The target was the CRISPR-associated endoribonuclease Cas2 from Microbulbifer thermotolerans. Its site was a stretch of beta strands carrying hydrophobic and charged side chains, bordered by loops and a helix. The binder was a 93-residue minibinder.

Target sequence: MRRHHYLICYDIADRKRLARVFRACRAVGTAYQYSVFHLHLSEQDLNTLLSRLEEIIDQGEDDIRVYRLQSPQQIETLGKGPLPEGIFGD

Starting binder: DKEKEKIEKELKKFEKILDFFTKAEKANKGTKAGEIFKRKKDKFQVFLKLARQNEADAENLLKALRDNVNSFIAFVKRVAAKKAKDDDDDDDD

Predicted structure:
């Protein structure tokens, strides 16, 4: 089972649902911002997370999007800029 | 470095669009819509920064930026439609 790098982001209208989505993502990833996470997961583990998020969100008001990346490490080949860990606005 | 210049040109267009996010947030300050505009703006800024720093993923990050703009435009239209309904100009189908 190969792991890939993903960005997951979301727009959640309700504050309680937003907090629940945040906690689910925090359990398996690293936040760039309250609604944007870096994930290093297999496709199976990503699908498990997405299934849990689908149970939380309101499909009429809320959005989830996922983007696959090759690697955040490639940022360092062009210049020095560490990616912060944890909850941050960067 | 022609590819790097193309990416930078696209990013400058998205940076100009950021002004509309800010204006929408300010116009709706103190409301639920304003909080949503702020979250959309903050998220858009993250993707701008990542796209500037990550050439290998530029295509996907530019796609993410486009998706955020489309989501923003859709929400602007939704807020505008609610404002028109509050003026009692709605017609039922």
């Amino acid at each position: 089972m190969r792991r890939h790098h993903y960005l997951i982001c979301y727009d959640i209208a309700d504050r309680k649902r937003l907090a629940r989505v945040f906690r689910a993502c925090r359990a398996v990833g690293t936040a760039y911002q309250y609604s944007v996470f870096h994930l290093h997961l297999s496709e199976q583990d990503l699908n498990t997370l997405l299934s849990r998020l689908e149970e939380i969100i309101d499909q009429g008001e809320d959005d989830i999007r996922v983007y696959r990346l090759q690697s955040p490490q490639q940022i360092e080949t062009l210049g020095k800029g560490p990616l912060p860990e944890g909850i941050f606005g960067d | 470095d022609k590819e790097k210049e193309k990416i930078e040109k696209e990013l400058k267009k998205f940076e100009k669009i950021l002004d509309f996010f800010t204006k929408a947030e300010k116009a709706n300050k103190g409301t639920k819509a304003g909080e949503i505009f702020k979250r959309k703006k903050d998220k858009f800024q993250v993707f701008l920064k990542l796209a500037r720093q990550n050439e290998a993923d530029a295509e996907n990050l530019l796609k993410a930026l486009r998706d955020n703009v489309n989501s923003f435009i859709a929400f602007v239209k939704r807020v505008a439609a609610k404002k028109a309904k509050d003026d009692d100009d709605d017609d039922d189908d």

All structures and effects on binding here were computational predictions, not measurements.

At the start, the binder's second helix laid V46, F47 and L50 across a largely hydrophobic patch formed by target L7, C9, Y32, Q33, V36 and Y67. Binder K40 and K43 both formed salt bridges with target D11, and binder E35 paired with target R15. The binder's third helix ran past target R65, Y67 and R68, while D57, in the loop before it, met target L69 and Q70. Each variant was built on the incumbent, meaning the best design so far.

## Variant 1: S71R

Introducing S71R into the binder sharply decreased its predicted affinity. The serine, in helix 3, had only grazed target D11, D63 and R65, and with arginine the binder could not be placed reliably. A long cation might have disturbed this cluster of charges, but there was no dependable structure to check that against.

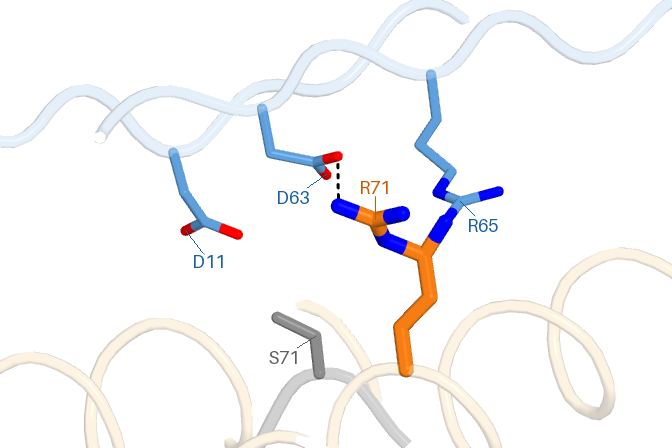
Binder mutation S71R near target D11, D63 and R65, with the old side chain in gray, the new one in orange and target residues in blue. In every panel, a dashed line is a polar contact in that particular model; the text goes by what most predictions agree on, which may be fewer bonds.

## Variant 2: K40I/A64S/D67K

The expected effect of K40I/A64S/D67K on affinity was severely detrimental, and no trustworthy complex emerged. Binder K40 had paired with target D11, A64 had rested on target Y67, and D67 had hydrogen-bonded to that tyrosine beside target R65. Removing a salt bridge and putting lysine near arginine were both plausible costs, though their shares could not be separated.

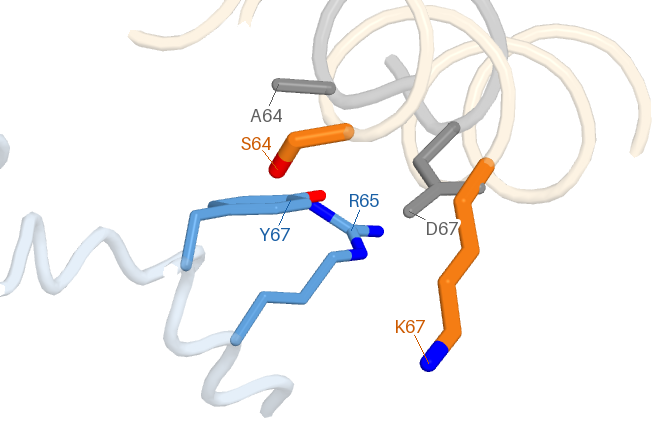
A64S and D67K laid onto the earlier design's pose, beside target R65 and Y67.

## Variant 3: F47I/N60Y/A64L

The F47I/N60Y/A64L variant's modelled binding fell far short of the incumbent's. Binder F47 had covered target L7, C9, V36 and Y67, whereas isoleucine made no lasting contact. Binder Y60 leaned on target Y67 in place of a hydrogen bond to the R68 backbone, and binder L64 met target R65 instead of Y67. Binder K43 also lost its salt bridge, so the damage probably had several sources.

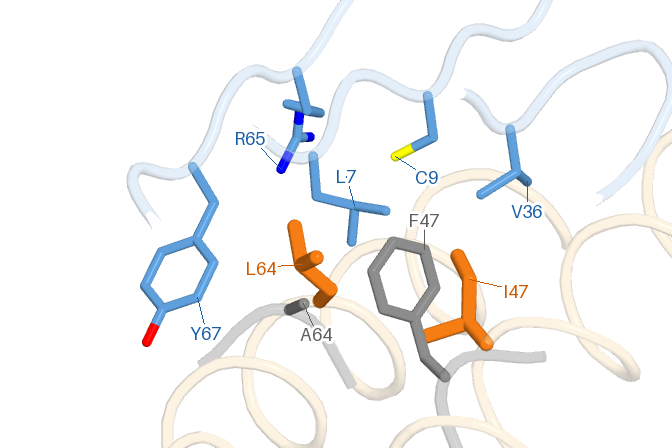
F47I and A64L with target L7, C9, V36, R65 and Y67.

## Variant 4: F44V

F44V left the binder's predicted hold much looser than the incumbent's, with no reliable placement. F44, in helix 2, had made no consistent target contact, so the contacts did not explain this. Valine is smaller and less comfortable in helices, and may have undermined the binder's own fold.

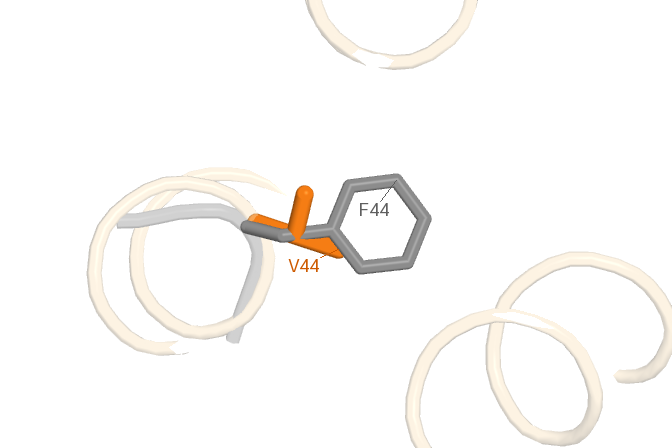
F44V laid onto the earlier design's pose, with no target residue close enough to draw.

## Variant 5: D42N/F47L/K63Q

The computed consequence of D42N/F47L/K63Q was strengthened binding, and it became the incumbent. Binder N42 only brushed target Q33, as aspartate had, and L47 kept just target V36 of the phenylalanine's partners. In helix 3, Q63 settled against target Y67, while binder D67 gained a salt bridge to target R65. Removing a nearby positive charge may have favored that pairing, but no mutation was tested alone.

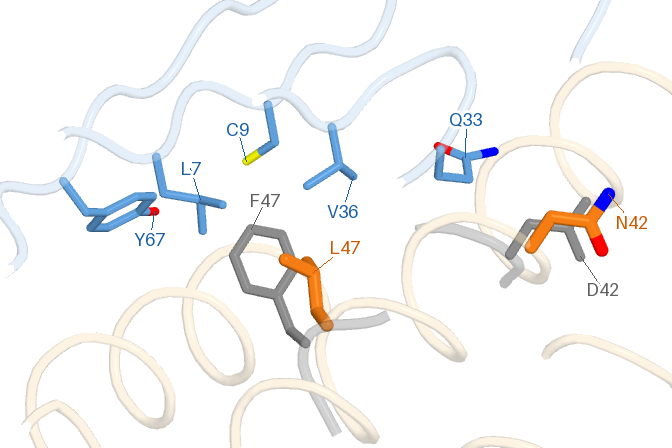
F47L and D42N with target L7, C9, Q33, V36 and Y67.

## Variant 6: A56Y

Introducing A56Y greatly decreased the binder's predicted affinity. This loop alanine had lightly touched target Q70. Tyrosine lay against target Q73, but the binder shifted and its L47 left target V36. Accommodating the ring apparently cost more than the new contact returned.

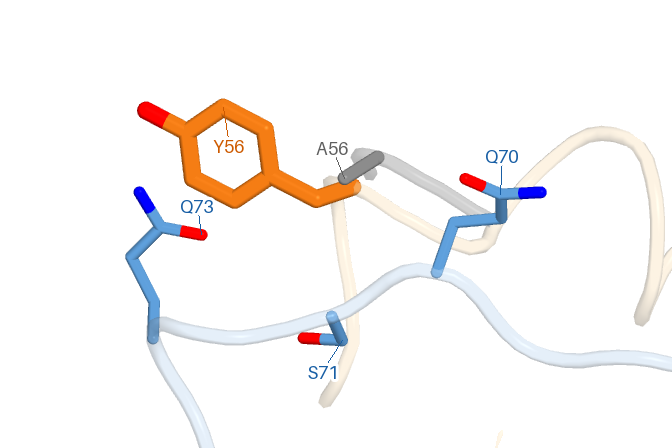
A56Y beside target Q70, S71 and Q73.

## Variant 7: E5K/K43A/A56G

The modelled effect of E5K/K43A/A56G on affinity was detrimental. Binder K43 had bonded to the target Y10 backbone, paired with D11 and rested on V36, whereas alanine only skimmed the surface. Binder position 5 had no stable target contact either way, and G56 hardly reached target Q74. The lost lysine was the most visible suspect, although glycine could also have loosened the loop.

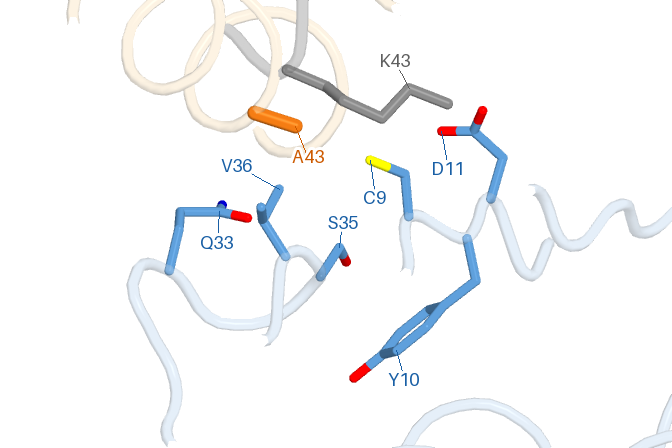
K43A with target Y10, D11, Q33, V36 and their neighbors.

## Variant 8: V46N/K49F/A64S

In predicted binding, V46N/K49F/A64S underperformed the incumbent by a wide margin, and its position on the target was uncertain. Binder V46 had sat against target Y32 and Q33, K49 against target I75 and L78, and A64 against target Y67. Making two nonpolar contacts polar may have hurt, as may the added bulk of phenylalanine.

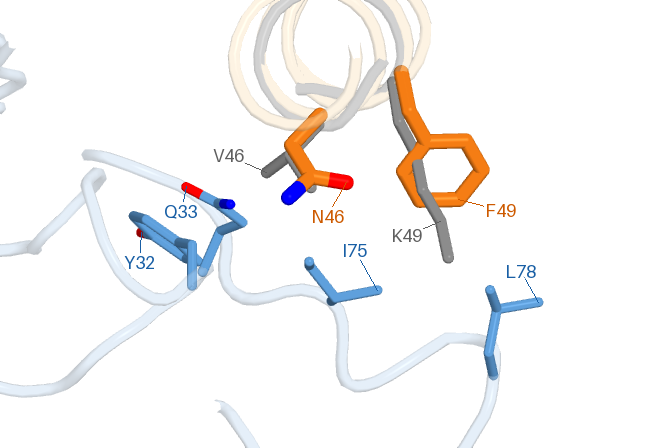
V46N and K49F laid onto the earlier design's pose, with target Y32, Q33, I75 and L78.

## Variant 9: K2A

K2A left the computed hold on the target tighter, and was carried forward with D42N/F47L/K63Q. Neither residue at this helix 1 position made persistent target contact, and the only change elsewhere was binder K49 leaving target L78. The contacts did not explain the gain, though alanine may have steadied the start of the helix.

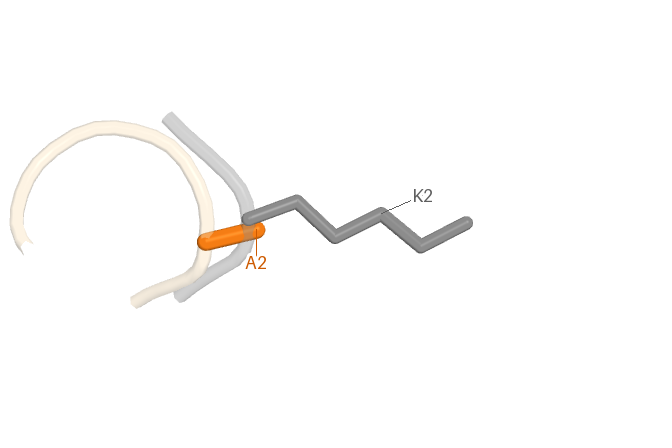
K2A, with no target residue near enough to be shown.

## Variant 10: Q45H/L50F/D57T

The predicted consequence of Q45H/L50F/D57T was greatly weakened binding, with no credible docked arrangement. Binder Q45 had lacked a regular partner, but L50 had fitted against target Y32 and I75, and D57 had hydrogen-bonded to the target Q70 backbone. Either crowding by the ring or disruption of that loop bond could have been responsible.

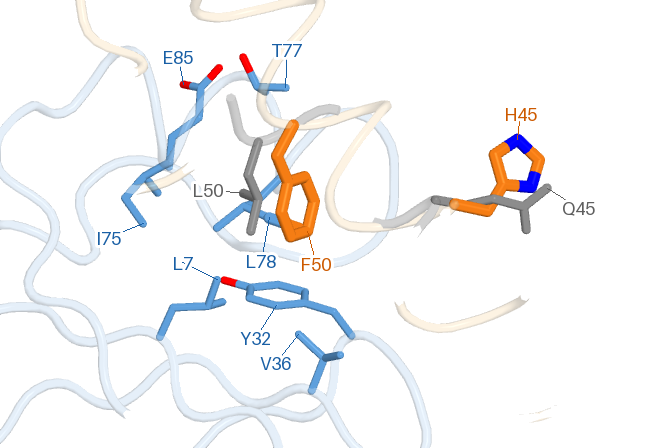
L50F and Q45H with target residues including L7, Y32, V36 and I75.

## Variant 11: A56G

Introducing A56G alone decreased the expected affinity. Glycine, like alanine, made only glancing contact around target Q70, yet binder L47 lost its packing against target V36. A more flexible loop may have positioned helix 2 less well. This also suggested that K43A need not account for the whole loss in variant 7.

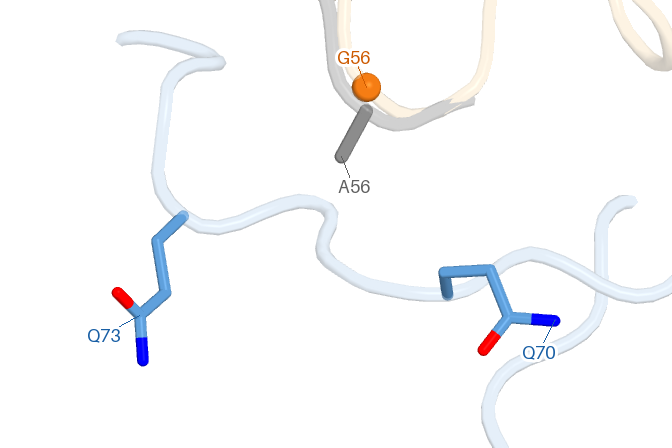
A56G near target Q70 and Q73.

## Variant 12: K40Q

The computed effect of K40Q on affinity was strongly detrimental. Lysine had lain against target D11 in a salt bridge, while neutral glutamine scarcely reached it. Binder R39 also lost its bond to the target A13 backbone, and new helix 3 contacts with target D63 and A13 did not compensate. This single mutation argued that the charge pair mattered.

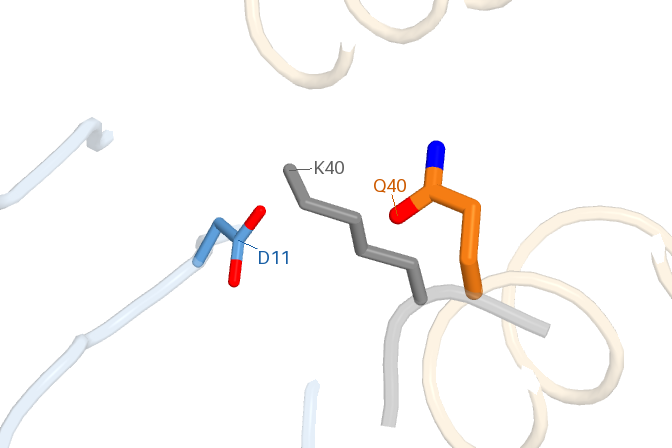
K40Q beside target D11.

## Variant 13: S71R

Made on the updated incumbent, S71R again underperformed in predicted binding, though less drastically. Where serine had just brushed target D11, arginine formed a salt bridge with target D63. It also came close to the positive target R65, against which binder D67 no longer packed. Repulsion and crowding plausibly outweighed the new pair.

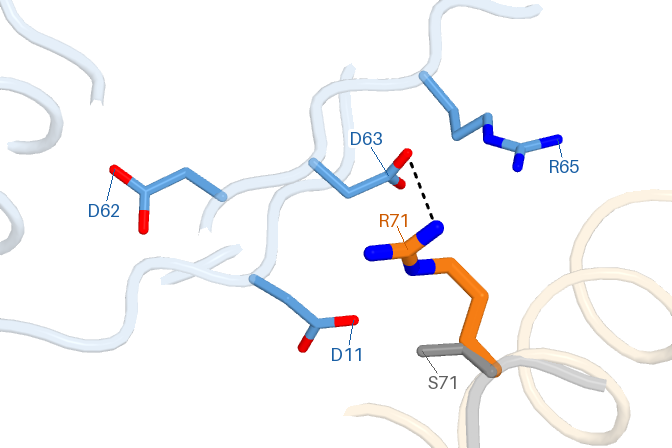
S71R among target D11, D62, D63 and R65.

## Variant 14: N60T

N60T left the modelled hold about as it was, and was not kept. This helix 3 position exchanged a hydrogen bond to the target R68 backbone for packing against target Y67, while binder K43 lost its bond to target Y10. The new packing may have roughly offset those losses.

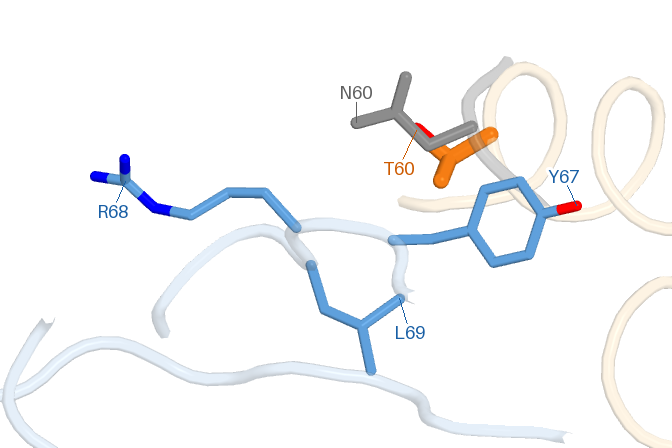
N60T with target Y67, R68 and L69.

## Variant 15: R39K/L47I/A56L

The expected consequence of R39K/L47I/A56L was weakened binding. Binder R39 had hydrogen-bonded to the backbone of target I12 and A13 and lain along L18. Lysine kept the charge but lost those bonds, presumably for want of arginine's broad donor group. Binder I47 gave up target V36, while L56 gained a backbone hydrogen bond to target Q70. No one mutation could be blamed.

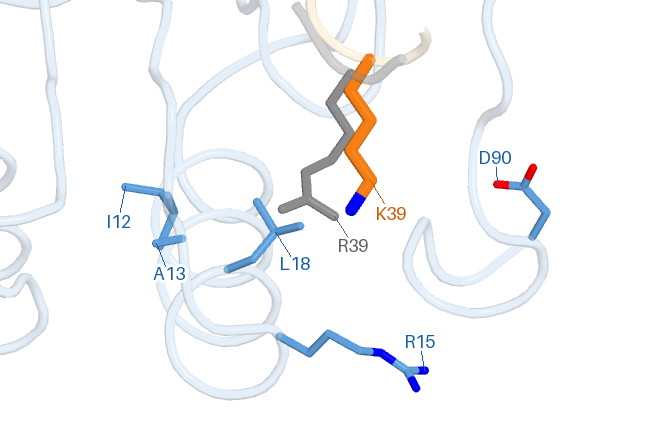
R39K with target I12, A13, R15, L18 and D90.

## Variant 16: D57L

Introducing D57L cut the predicted affinity steeply. Leucine still met target L69, but the aspartate's packing and hydrogen bond at target Q70 were gone. The binder shifted, and its helix 2 lost contacts with target L18 and V36. The polar loop contact therefore seemed to help align the whole interface.

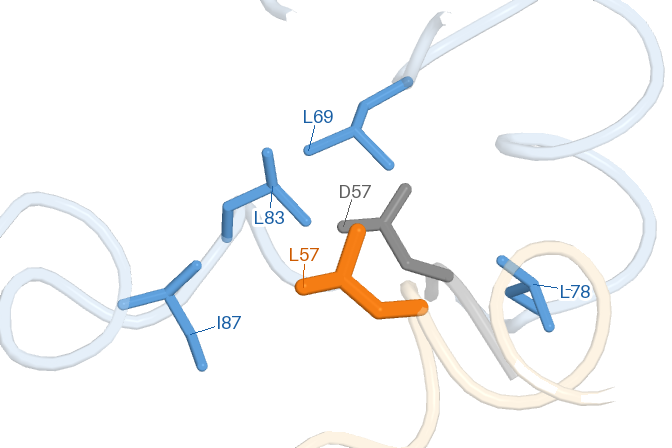
D57L, with the old binder laid onto the new pose, near target L69, L78, L83 and I87.

## Variant 17: K43I

The modelled effect of K43I on affinity was detrimental. Isoleucine nestled against target S35 and V36 but could make neither the bond to the Y10 backbone nor the salt bridge to D11, and the binder moved. Hydrophobic bulk apparently replaced only part of what lysine had supplied.

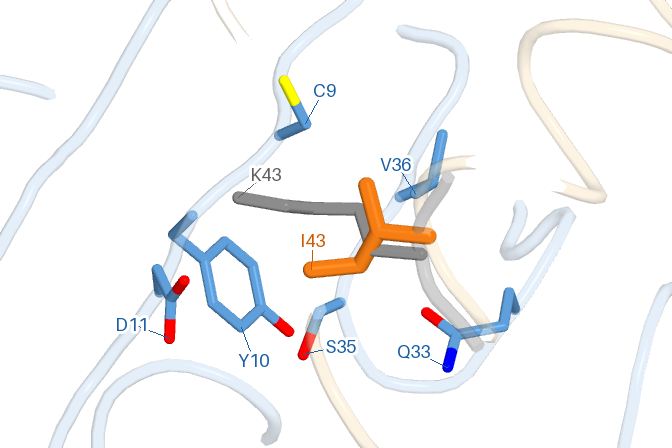
K43I with target Y10, D11, S35, V36 and nearby residues.

## Variant 18: N42D/K43A/Q45E

The N42D/K43A/Q45E variant trailed the incumbent in computed binding. Binder position 42 still only grazed target Q33, and position 45 remained without a steady partner. Alanine again gave up the links to target Y10 and D11. The pose changed, and binder D67 lost its salt bridge to target R65. This fitted the other K43 replacements, although the added negative charges might have contributed.

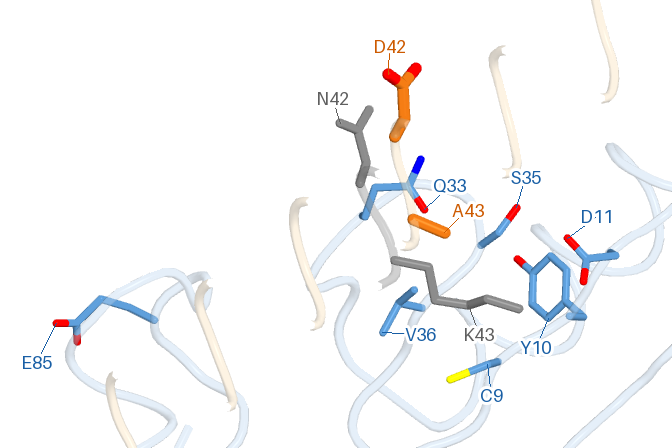
K43A and N42D with target residues including Y10, D11, Q33 and V36.

## The final design and what the target favored

The best design was variant 9, carrying K2A/D42N/F47L/K63Q. It was predicted to bind far better than the starting design, with a confidently modelled interface.

Final binder: DAEKEKIEKELKKFEKILDFFTKAEKANKGTKAGEIFKRKKNKFQVLLKLARQNEADAENLLQALRDNVNSFIAFVKRVAAKKAKDDDDDDDD

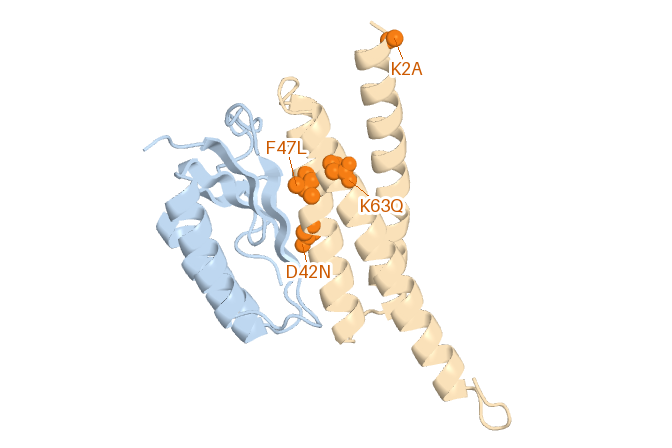
The whole final complex, with the target in pale blue, the binder in pale orange and side chains that differ from the start as orange spheres.

The predictions favored lysines at binder positions 40 and 43 around target D11, and aspartate at 57 to hydrogen-bond to the target Q70 backbone. Single mutations supported all three. Arginine at binder 39, bonding to the target I12 and A13 backbone, and aspartate at binder 67, meeting target R65 and Y67, also looked useful, but were changed only in combinations.

Between these polar contacts, the favored design put modest nonpolar side chains on the target's hydrophobic surface: V46 and L50 on target Y32, L47 on target V36, and A64 on target Y67, with neutral Q63 alongside. That evidence also came from combined mutations, including both losing variants with isoleucine at 47. Binder position 60 accepted asparagine or threonine, and alanine did better than lysine at position 2, off the interface.

The predictions argued against neutralizing the lysines at 40 and 43, making 57 hydrophobic, replacing A56 with glycine or a bulky ring, and putting arginine at binder 71 beside target R65. They also favored keeping F44 over a smaller valine, even though it had no steady contact with the target.